Engineer: The target is the bacterial small ribosomal subunit protein uS19: MSDTKTNKGFVEERLLGRILEMNRKGEKKLVKTWSRRSYVVEEMVGHTIAIHNGKTHVPVYISKAMVGHRLGEFALTRNFHGHTVPTARTSALR

The starting nanobody is: DVQLQASGGGSVQAGGSLRLSCVASQNIFSKFTMGWYRQVPGSQRERVALIWRGIIEYAGSVEGRFTISRDNAKNSIYLQMNNLKPEDSAVYYCRAIRRFLYWGQGTQVTVSS

Predicted structure:
């Protein structure tokens, strides 16, 4: 059996469930989450997820290149020029 | 922790069929999101099919040709692949998620024209 940490990533059950329901319905509503530690999975691609950064929820569009990274990597907490493509609406939502 | 063992891959001519199986080391069960993914060298893994509770979804490229099913008593999911095409050639992986994401070992599917 492989090491549990080698092939294992956390994905919050409620977040994934909400994404799966929207995919079934063909919906792309904004999803708020506090789960910075959840990994991005392919089912999330094309959704906008508002990720809490300790102060506010930052809307982040999920692209295919983000799969395998944690959601928290894309919410601006220390370096707003990191892996995210800033959306014009991030500031407006504050 | 969940261990997943995928099997049933092989070589087949275009138009043929294969059935993949994925057996879990423990009850994988009504609350898990289960799925089949595939990867061609040089590309990211892509979703083929998933099953979550009563919801089943397919990639558009396989809809109507592939069928995912679940047998909770055998801790297994299956992928029946019909009318196979060369573009279906890939390593196929099963995946389980509830709170943690688990991947199985891949099984190779090769479709020749």
């Amino acid at each position: 059996m492989s090491d549990t940490k080698t092939n294992k990533g956390f994905v919050e059950e409620r977040l994934l469930g909400r994404i799966l329901e929207m995919n079934r319905k063909g919906e792309k509503k904004l999803v708020k989450t506090w789960s910075r530690r959840s990994y991005v999975v392919e089912e999330m691609v094309g959704h906008t997820i508002a990720i809490h950064n300790g102060k506010t929820h930052v809307p982040v569009y999920i692209s295919k290149a983000m799969v395998g990274h944690r959601l928290g990597e894309f919410a601006l907490t220390r370096n707003f020029h990191g892996h995210t493509v800033p959306t014009a609406r991030t500031s407006a939502l504050r | 922790d969940v261990q997943l063992q995928a099997s049933g891959g092989g070589s087949v001519q275009a138009g043929g069929s294969l059935r993949l199986s994925c057996v879990a080391s423990q009850n994988i069960f009504s609350k898990f999101t289960m799925g089949w993914y595939r990867q061609v060298p040089g590309s990211q893994r892509e979703r083929v099919a998933l099953i979550w509770r009563g919801i089943i979804e397919y990639a558009g490229s396989v809809e109507g040709r592939f069928t995912i099913s679940r047998d909770n008593a055998k801790n297994s999911i299956y992928l029946q692949m019909n009318n196979l095409k060369p573009e279906d050639s890939a390593v196929y992986y099963c995946r389980a998620i509830r709170r943690f994401l688990y991947w199985g070992q891949g099984t190779q599917v090769t479709v020749s024209s």

Analyst: Every structure and outcome here is a computed prediction, with no binding measurements behind it.

Engineer: Numbering sequentially along each chain, the first trial is F100W in the binder's CDR3, where phenylalanine rests on target F10. What happens?

Analyst: Predicted binding is essentially unchanged. Tryptophan also reaches target K8 and G9, but the wider contact brings no clear gain, so F100 stays.

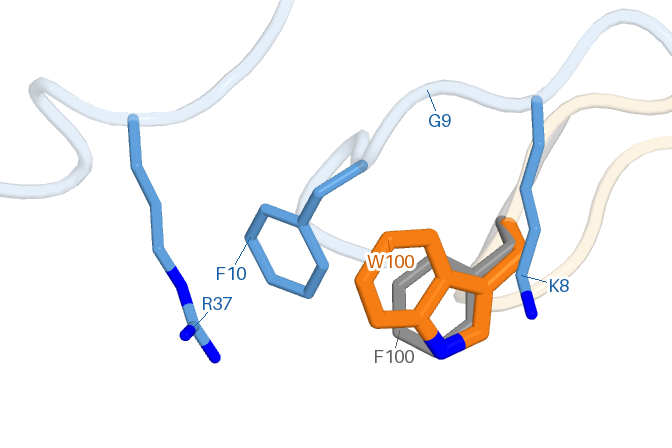
F100W beside target K8, G9, F10 and R37, with the old side chain gray, the new one orange and target residues blue. In every panel, a dashed line is a polar contact in that particular model; only those that persist from model to model count as bonds in the text.

Engineer: What about E57N, R99M, F100Y and Y102Q together? E57, in CDR2, grazes target L20, N23 and R24. R99 makes a backbone hydrogen bond with target V11, F100 meets F10, and Y102 has no lasting contact.

Analyst: The variant ranks worse. It has no reliable placement on the target, and no single substitution can be blamed.

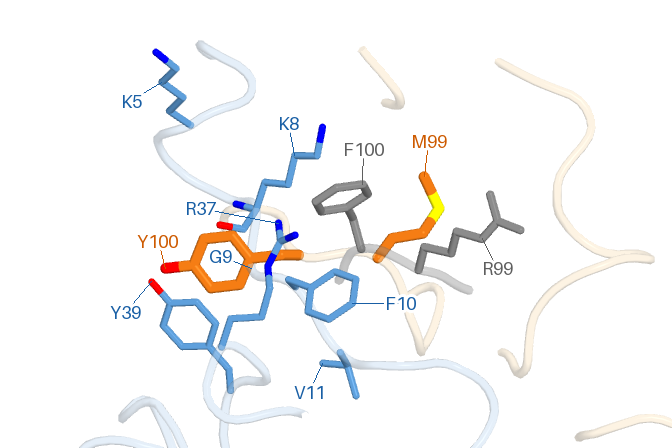
F100Y and R99M, laid onto the earlier design's pose, near target K8, G9, F10 and V11.

Engineer: Another trial combines I97Y, R99H, F100W and Y102I, all in CDR3. I97 sits against target V11 and L16, and the others touch the target as before.

Analyst: Predicted binding is weaker, and the docking is uncertain. Tyrosine may be too bulky for that hydrophobic patch, but the trial doesn't isolate it.

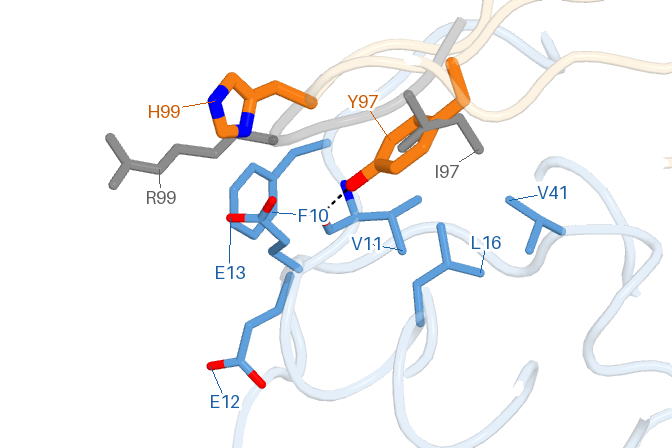
I97Y and R99H near target F10, V11, E13 and L16.

Engineer: And E57R alone, at the glutamate brushing target L20, N23 and R24?

Analyst: It ranks worse, with no dependable pose. Reversing the charge may set up repulsion with target R24.

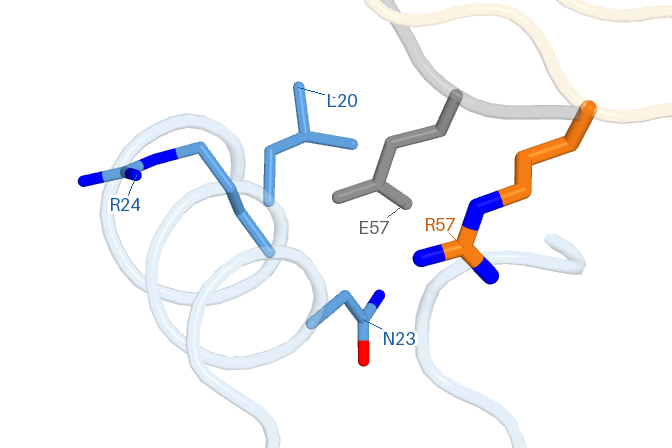
E57R near target L20, N23 and R24.

Engineer: Next is L101I in CDR3. The leucine lies against target G9 and hydrogen bonds to it, backbone to backbone.

Analyst: This is predicted to boost binding greatly, and it becomes the working design. Isoleucine keeps those contacts, adds a backbone bond to target K8 and packs against V11 and V41. Binder R99 also gains contact with target F10. Branching at the beta carbon favors an extended backbone, which may help the two chains pair while filling the hydrophobic patch.

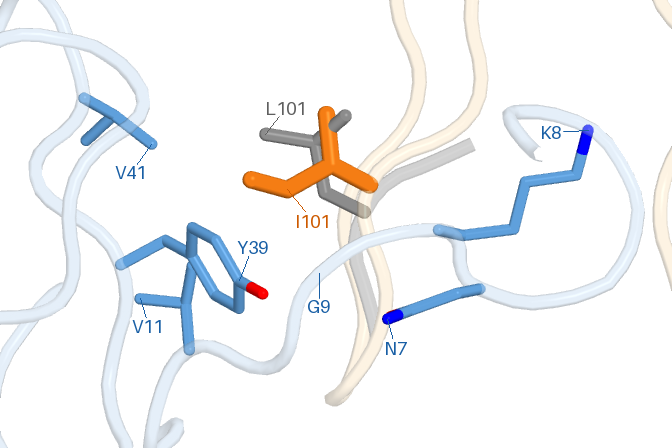
L101I among target K8, G9, V11 and V41.

Engineer: What does the opposite swap, I97L, do where isoleucine meets target V11 and L16?

Analyst: The result is expected to be a much weaker binder, and no clear pose emerges. The two residues are isomers, so shape probably matters here beyond hydrophobicity.

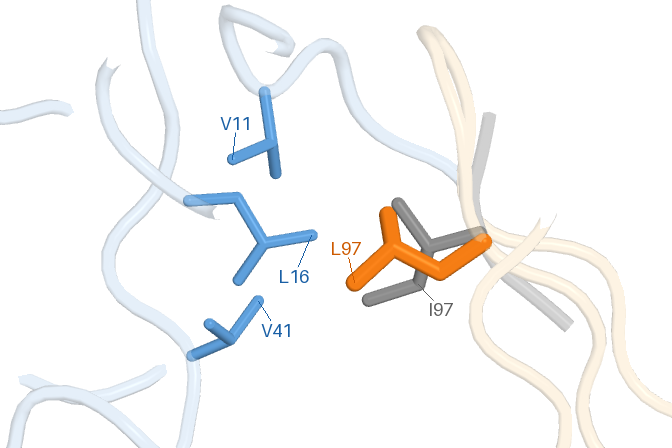
I97L beside target V11, L16 and V41.

Engineer: How about R98S? This CDR3 arginine leans on target E13 and forms a salt bridge with it.

Analyst: Predicted binding is far weaker, and the placement becomes unreliable. Serine has neither arginine's reach nor its charge, which likely costs the hold on E13.

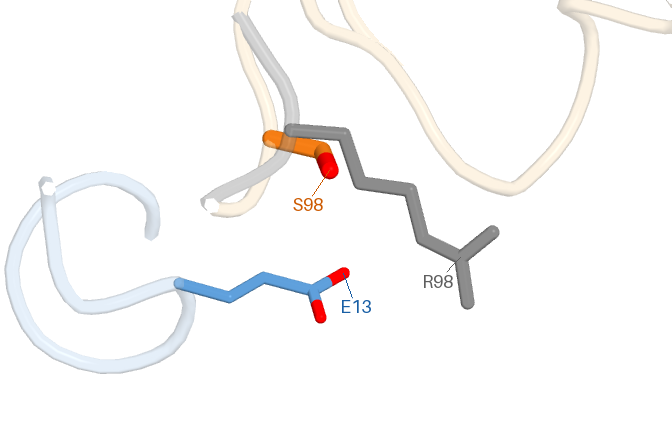
R98S next to target E13.

Engineer: Now W52Y and I55V in CDR2, with I101L. W52 covers target G17 and L20, I55 touches R24, and I101 engages K8, G9, V11 and V41.

Analyst: The combination ranks far worse and lacks a convincing pose. Undoing L101I is a plausible cause, though the smaller CDR2 side chains may contribute.

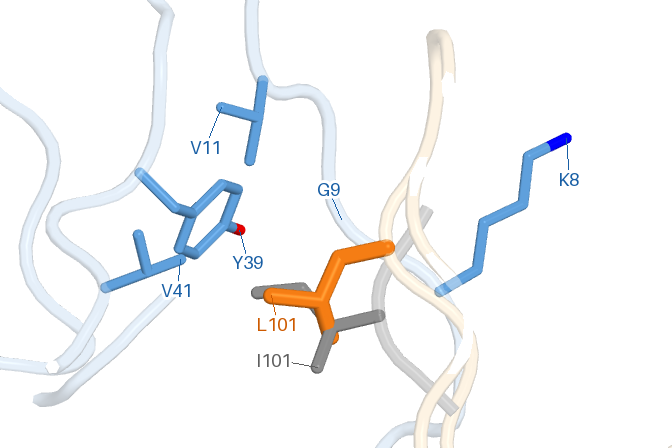
I101L near target K8, G9, V11 and V41.

Engineer: What about G54D, at a CDR2 glycine with no persistent target contact?

Analyst: It is expected to be a stronger binder and takes over as the working design. Aspartate forms a salt bridge with target R24, so the gain probably comes from complementing that positive charge.

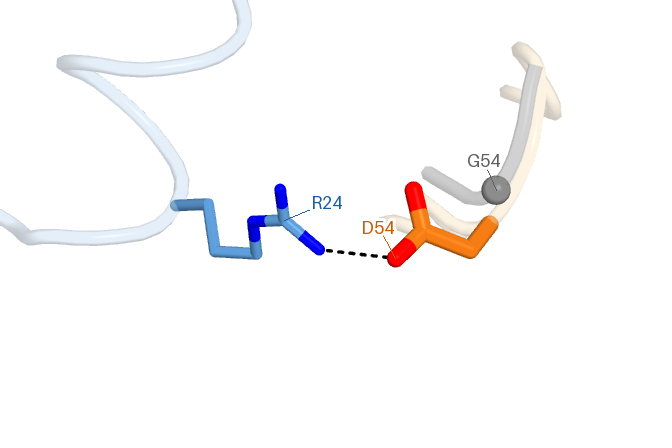
G54D next to target R24.

Engineer: Then come L50G, R98I and R99P. L50, in CDR2, touches target L20 and E43. Both arginines now pair with target E13, and R99 also contacts F10 and the V11 backbone.

Analyst: Together they are predicted to diminish binding. G50 and I98 make no stable contacts, and proline keeps F10 and V11 but loses E13. Binder E57 gains contact with target N23, while framework Y37 loses its hydrogen bond to target E43. The lost packing and charge pairs could both matter.

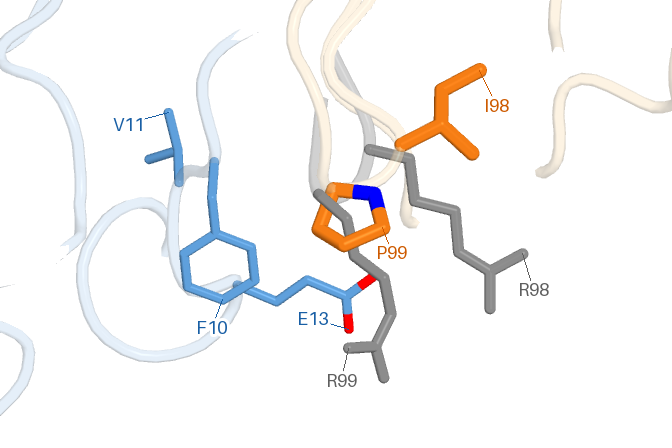
R99P and R98I near target F10, V11 and E13.

Engineer: In CDR1, T33 sits against target L20. How does T33M fare?

Analyst: It ranks far worse. Methionine reaches target L16, L20 and E43, but binder L50 loses L20. The longer side chain may crowd its neighbor, so touching more residues need not mean a better fit.

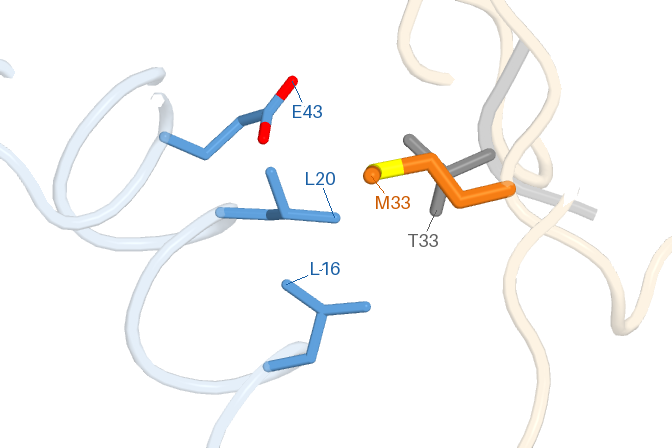
T33M among target L16, L20 and E43.

Engineer: What of K31N, T33A and R99G? K31, in CDR1, has no regular contact, T33 meets target L20, and R99 engages target F10, V11 and E13.

Analyst: Predicted binding is stronger, and all three enter the working design. N31 stays clear of the target, A33 skims L16 and L20, and G99 keeps only the backbone bond to V11, which needs no side chain. Less crowding might help, but the contacts don't explain the gain.

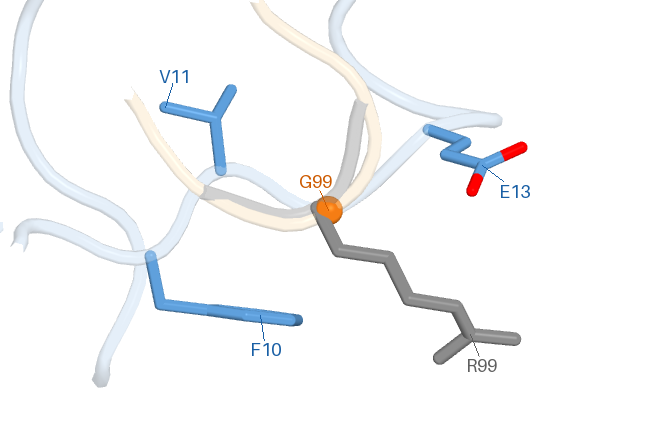
R99G near target F10, V11 and E13.

Engineer: And W52H alone, where tryptophan covers target G17 and L20?

Analyst: That ranks worse. Histidine keeps L20 but loses G17, and binder I55 comes away from target E21. In this pose, the smaller ring seems to cover the helix less well.

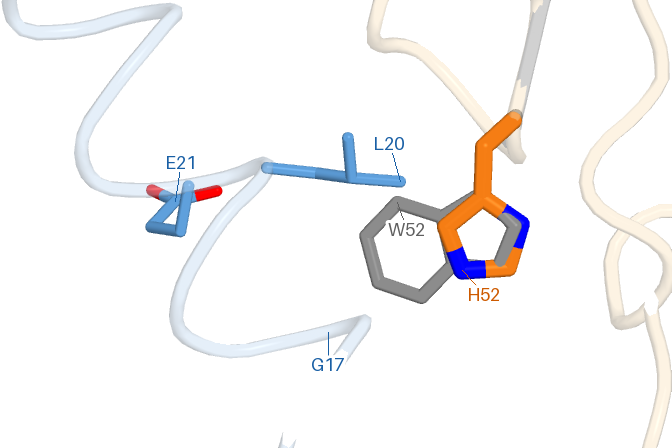
W52H beside target G17, L20 and E21.

Engineer: Next are E57N, I97V and R98N. E57 still grazes target L20, N23 and R24, I97 meets V11 and L16, and R98 pairs with E13.

Analyst: They are predicted to diminish binding sharply, leaving no trustworthy pose. That fits the earlier sensitivity at 97 and 98, though the effects can't be separated.

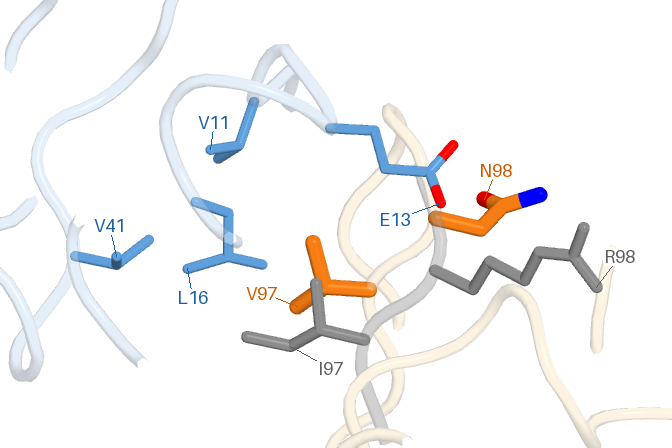
I97V and R98N near target V11, E13, L16 and V41.

Engineer: How about A33W, I55Q, E57N and G99L? A33 skims target L16 and L20, I55 touches L20, E21 and R24, E57 has its glancing contacts, and G99 bonds to the V11 backbone.

Analyst: This is expected to be a far weaker binder, and its position is unresolved. Tryptophan at 33 could crowd the interface, as methionine seemed to, but it is only one suspect.

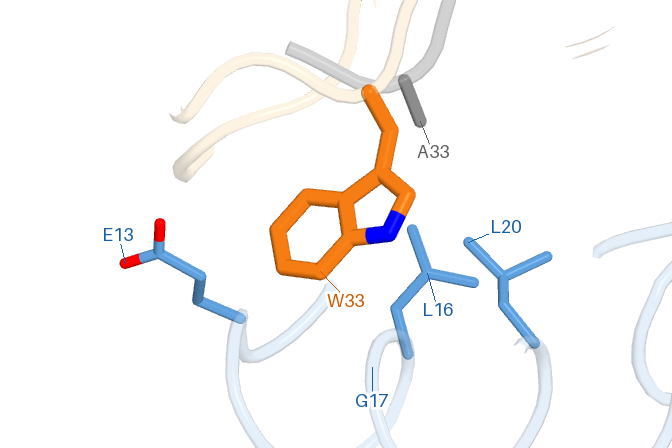
A33W near target E13, L16, G17 and L20.

Engineer: What does F32I do, at a CDR1 residue without sustained target contact?

Analyst: It ranks about level, so the working design stands. Isoleucine makes no steady contact either. Binder E57 and the G99 backbone gain hydrogen bonds to target N23 and E13 respectively, while binder R98 loses E13. These changes may offset each other.

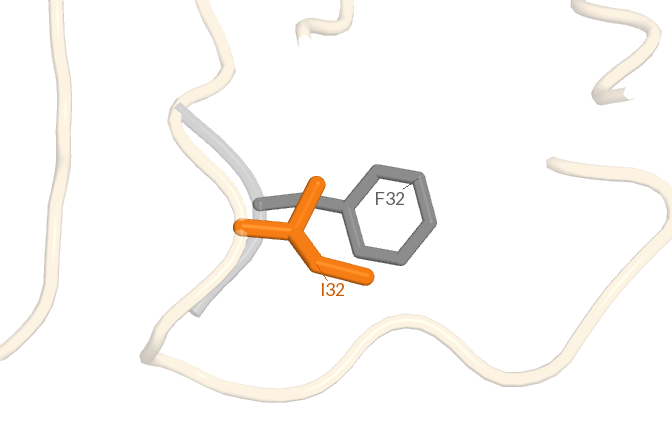
F32I, with no target residue close enough to be drawn.

Engineer: Now F32I, W52H, R53G and F100W together. F32 and CDR2's R53 have no lasting contacts, W52 covers target G17 and L20, and F100 touches K8 and F10.

Analyst: This ranks better and becomes the working design. The pose shifts, with H52 on target L20 and N23 and W100 across K8, G9 and F10, while I32 and G53 stay off the target. Binder A33 gains target E43, and I97 gains V41. Framework Y37 and R47 lose contact with E43, and R47 loses its hydrogen bond to E42.

In earlier designs, W52H alone ranked worse, and F32I and F100W were each neutral. The gain may come from the combination or from R53G, which has no trial of its own.

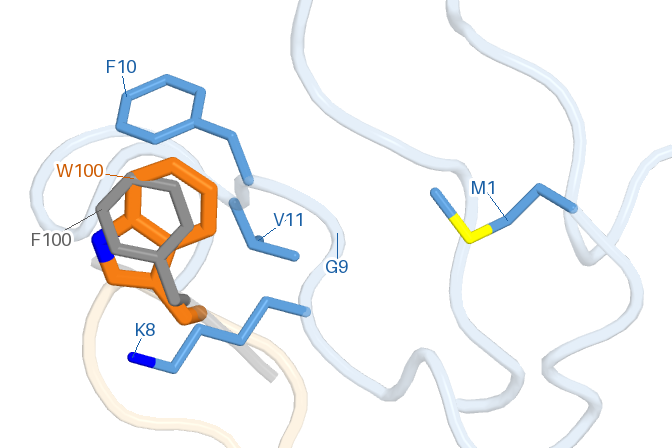
F100W near target K8, G9, F10 and V11.

Engineer: Binder L50 now lies against target E42 and E43. What about L50K?

Analyst: Predicted binding is much weaker. Lysine forms a salt bridge with E43 but loses E42, and binder A33 loses E43. The new charge pair apparently cannot repay the lost packing and the cost of stripping water from lysine.

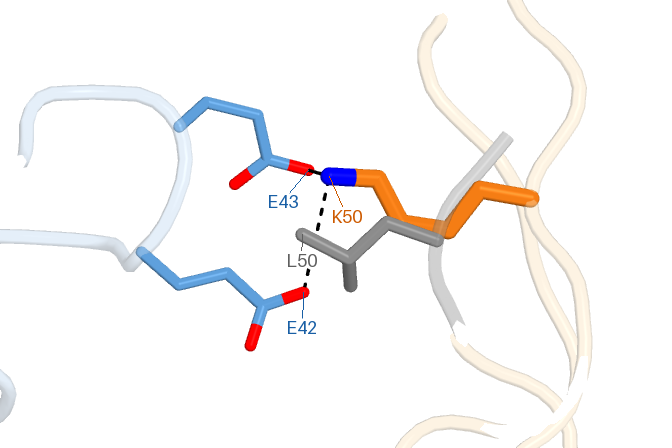
L50K beside target E42 and E43.

Engineer: And R95Q, at the CDR3 arginine that forms a salt bridge with target E43?

Analyst: It ranks far worse, with no credible pose. Glutamine can hydrogen bond but is shorter and uncharged, suggesting that this salt bridge anchors the interface.

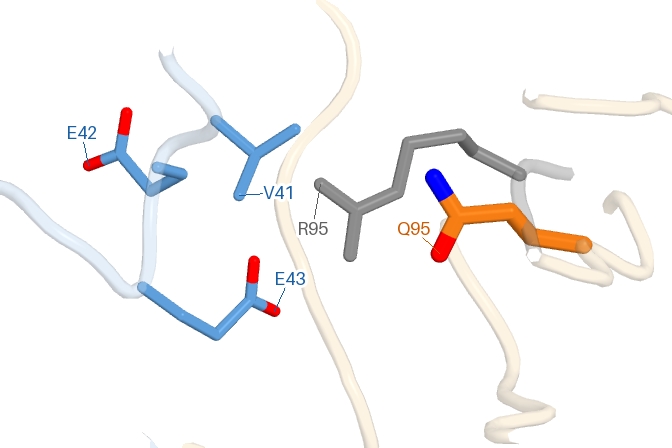
R95Q near target V41, E42 and E43.

Engineer: Which design is best overall?

Analyst: The one carrying K31N, F32I, T33A, W52H, R53G, G54D, R99G, F100W and L101I. It ranks far better than the start, and its interface is predicted with confidence: DVQLQASGGGSVQAGGSLRLSCVASQNIFSNIAMGWYRQVPGSQRERVALIHGDIIEYAGSVEGRFTISRDNAKNSIYLQMNNLKPEDSAVYYCRAIRGWIYWGQGTQVTVSS

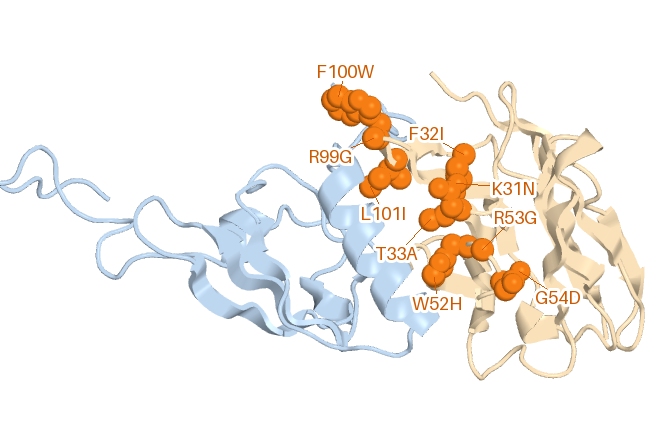
The whole final complex, with the target pale blue, the binder pale orange and side chains that differ from the start as orange spheres.

Engineer: So what does this target want from a binder?

Analyst: The predictions favor a CDR3 that pairs its backbone at 99 and 101 with target V11 and G9. They favor isoleucine over leucine at both 97 and 101, against the patch formed by target V11, L16 and V41. An aromatic residue at 100 covers target F10, while at the edge binder D1 and W103 meet target K8 and N7.

Along the target's helices, they favor arginine at 95 for E43, leucine at 50 against E42 and E43, and a small residue at 33. Binder H52 and I55 cover target L20, N23 and R24, though the histidine is favored only in combination. Arginine at 98 and aspartate at 54 each help in earlier poses, but their salt bridges to target E13 and R24 are not among the final contacts.

The changes to avoid are bulk at 33, lysine at 50, arginine at 57 near target R24, and loss of the arginine at 95.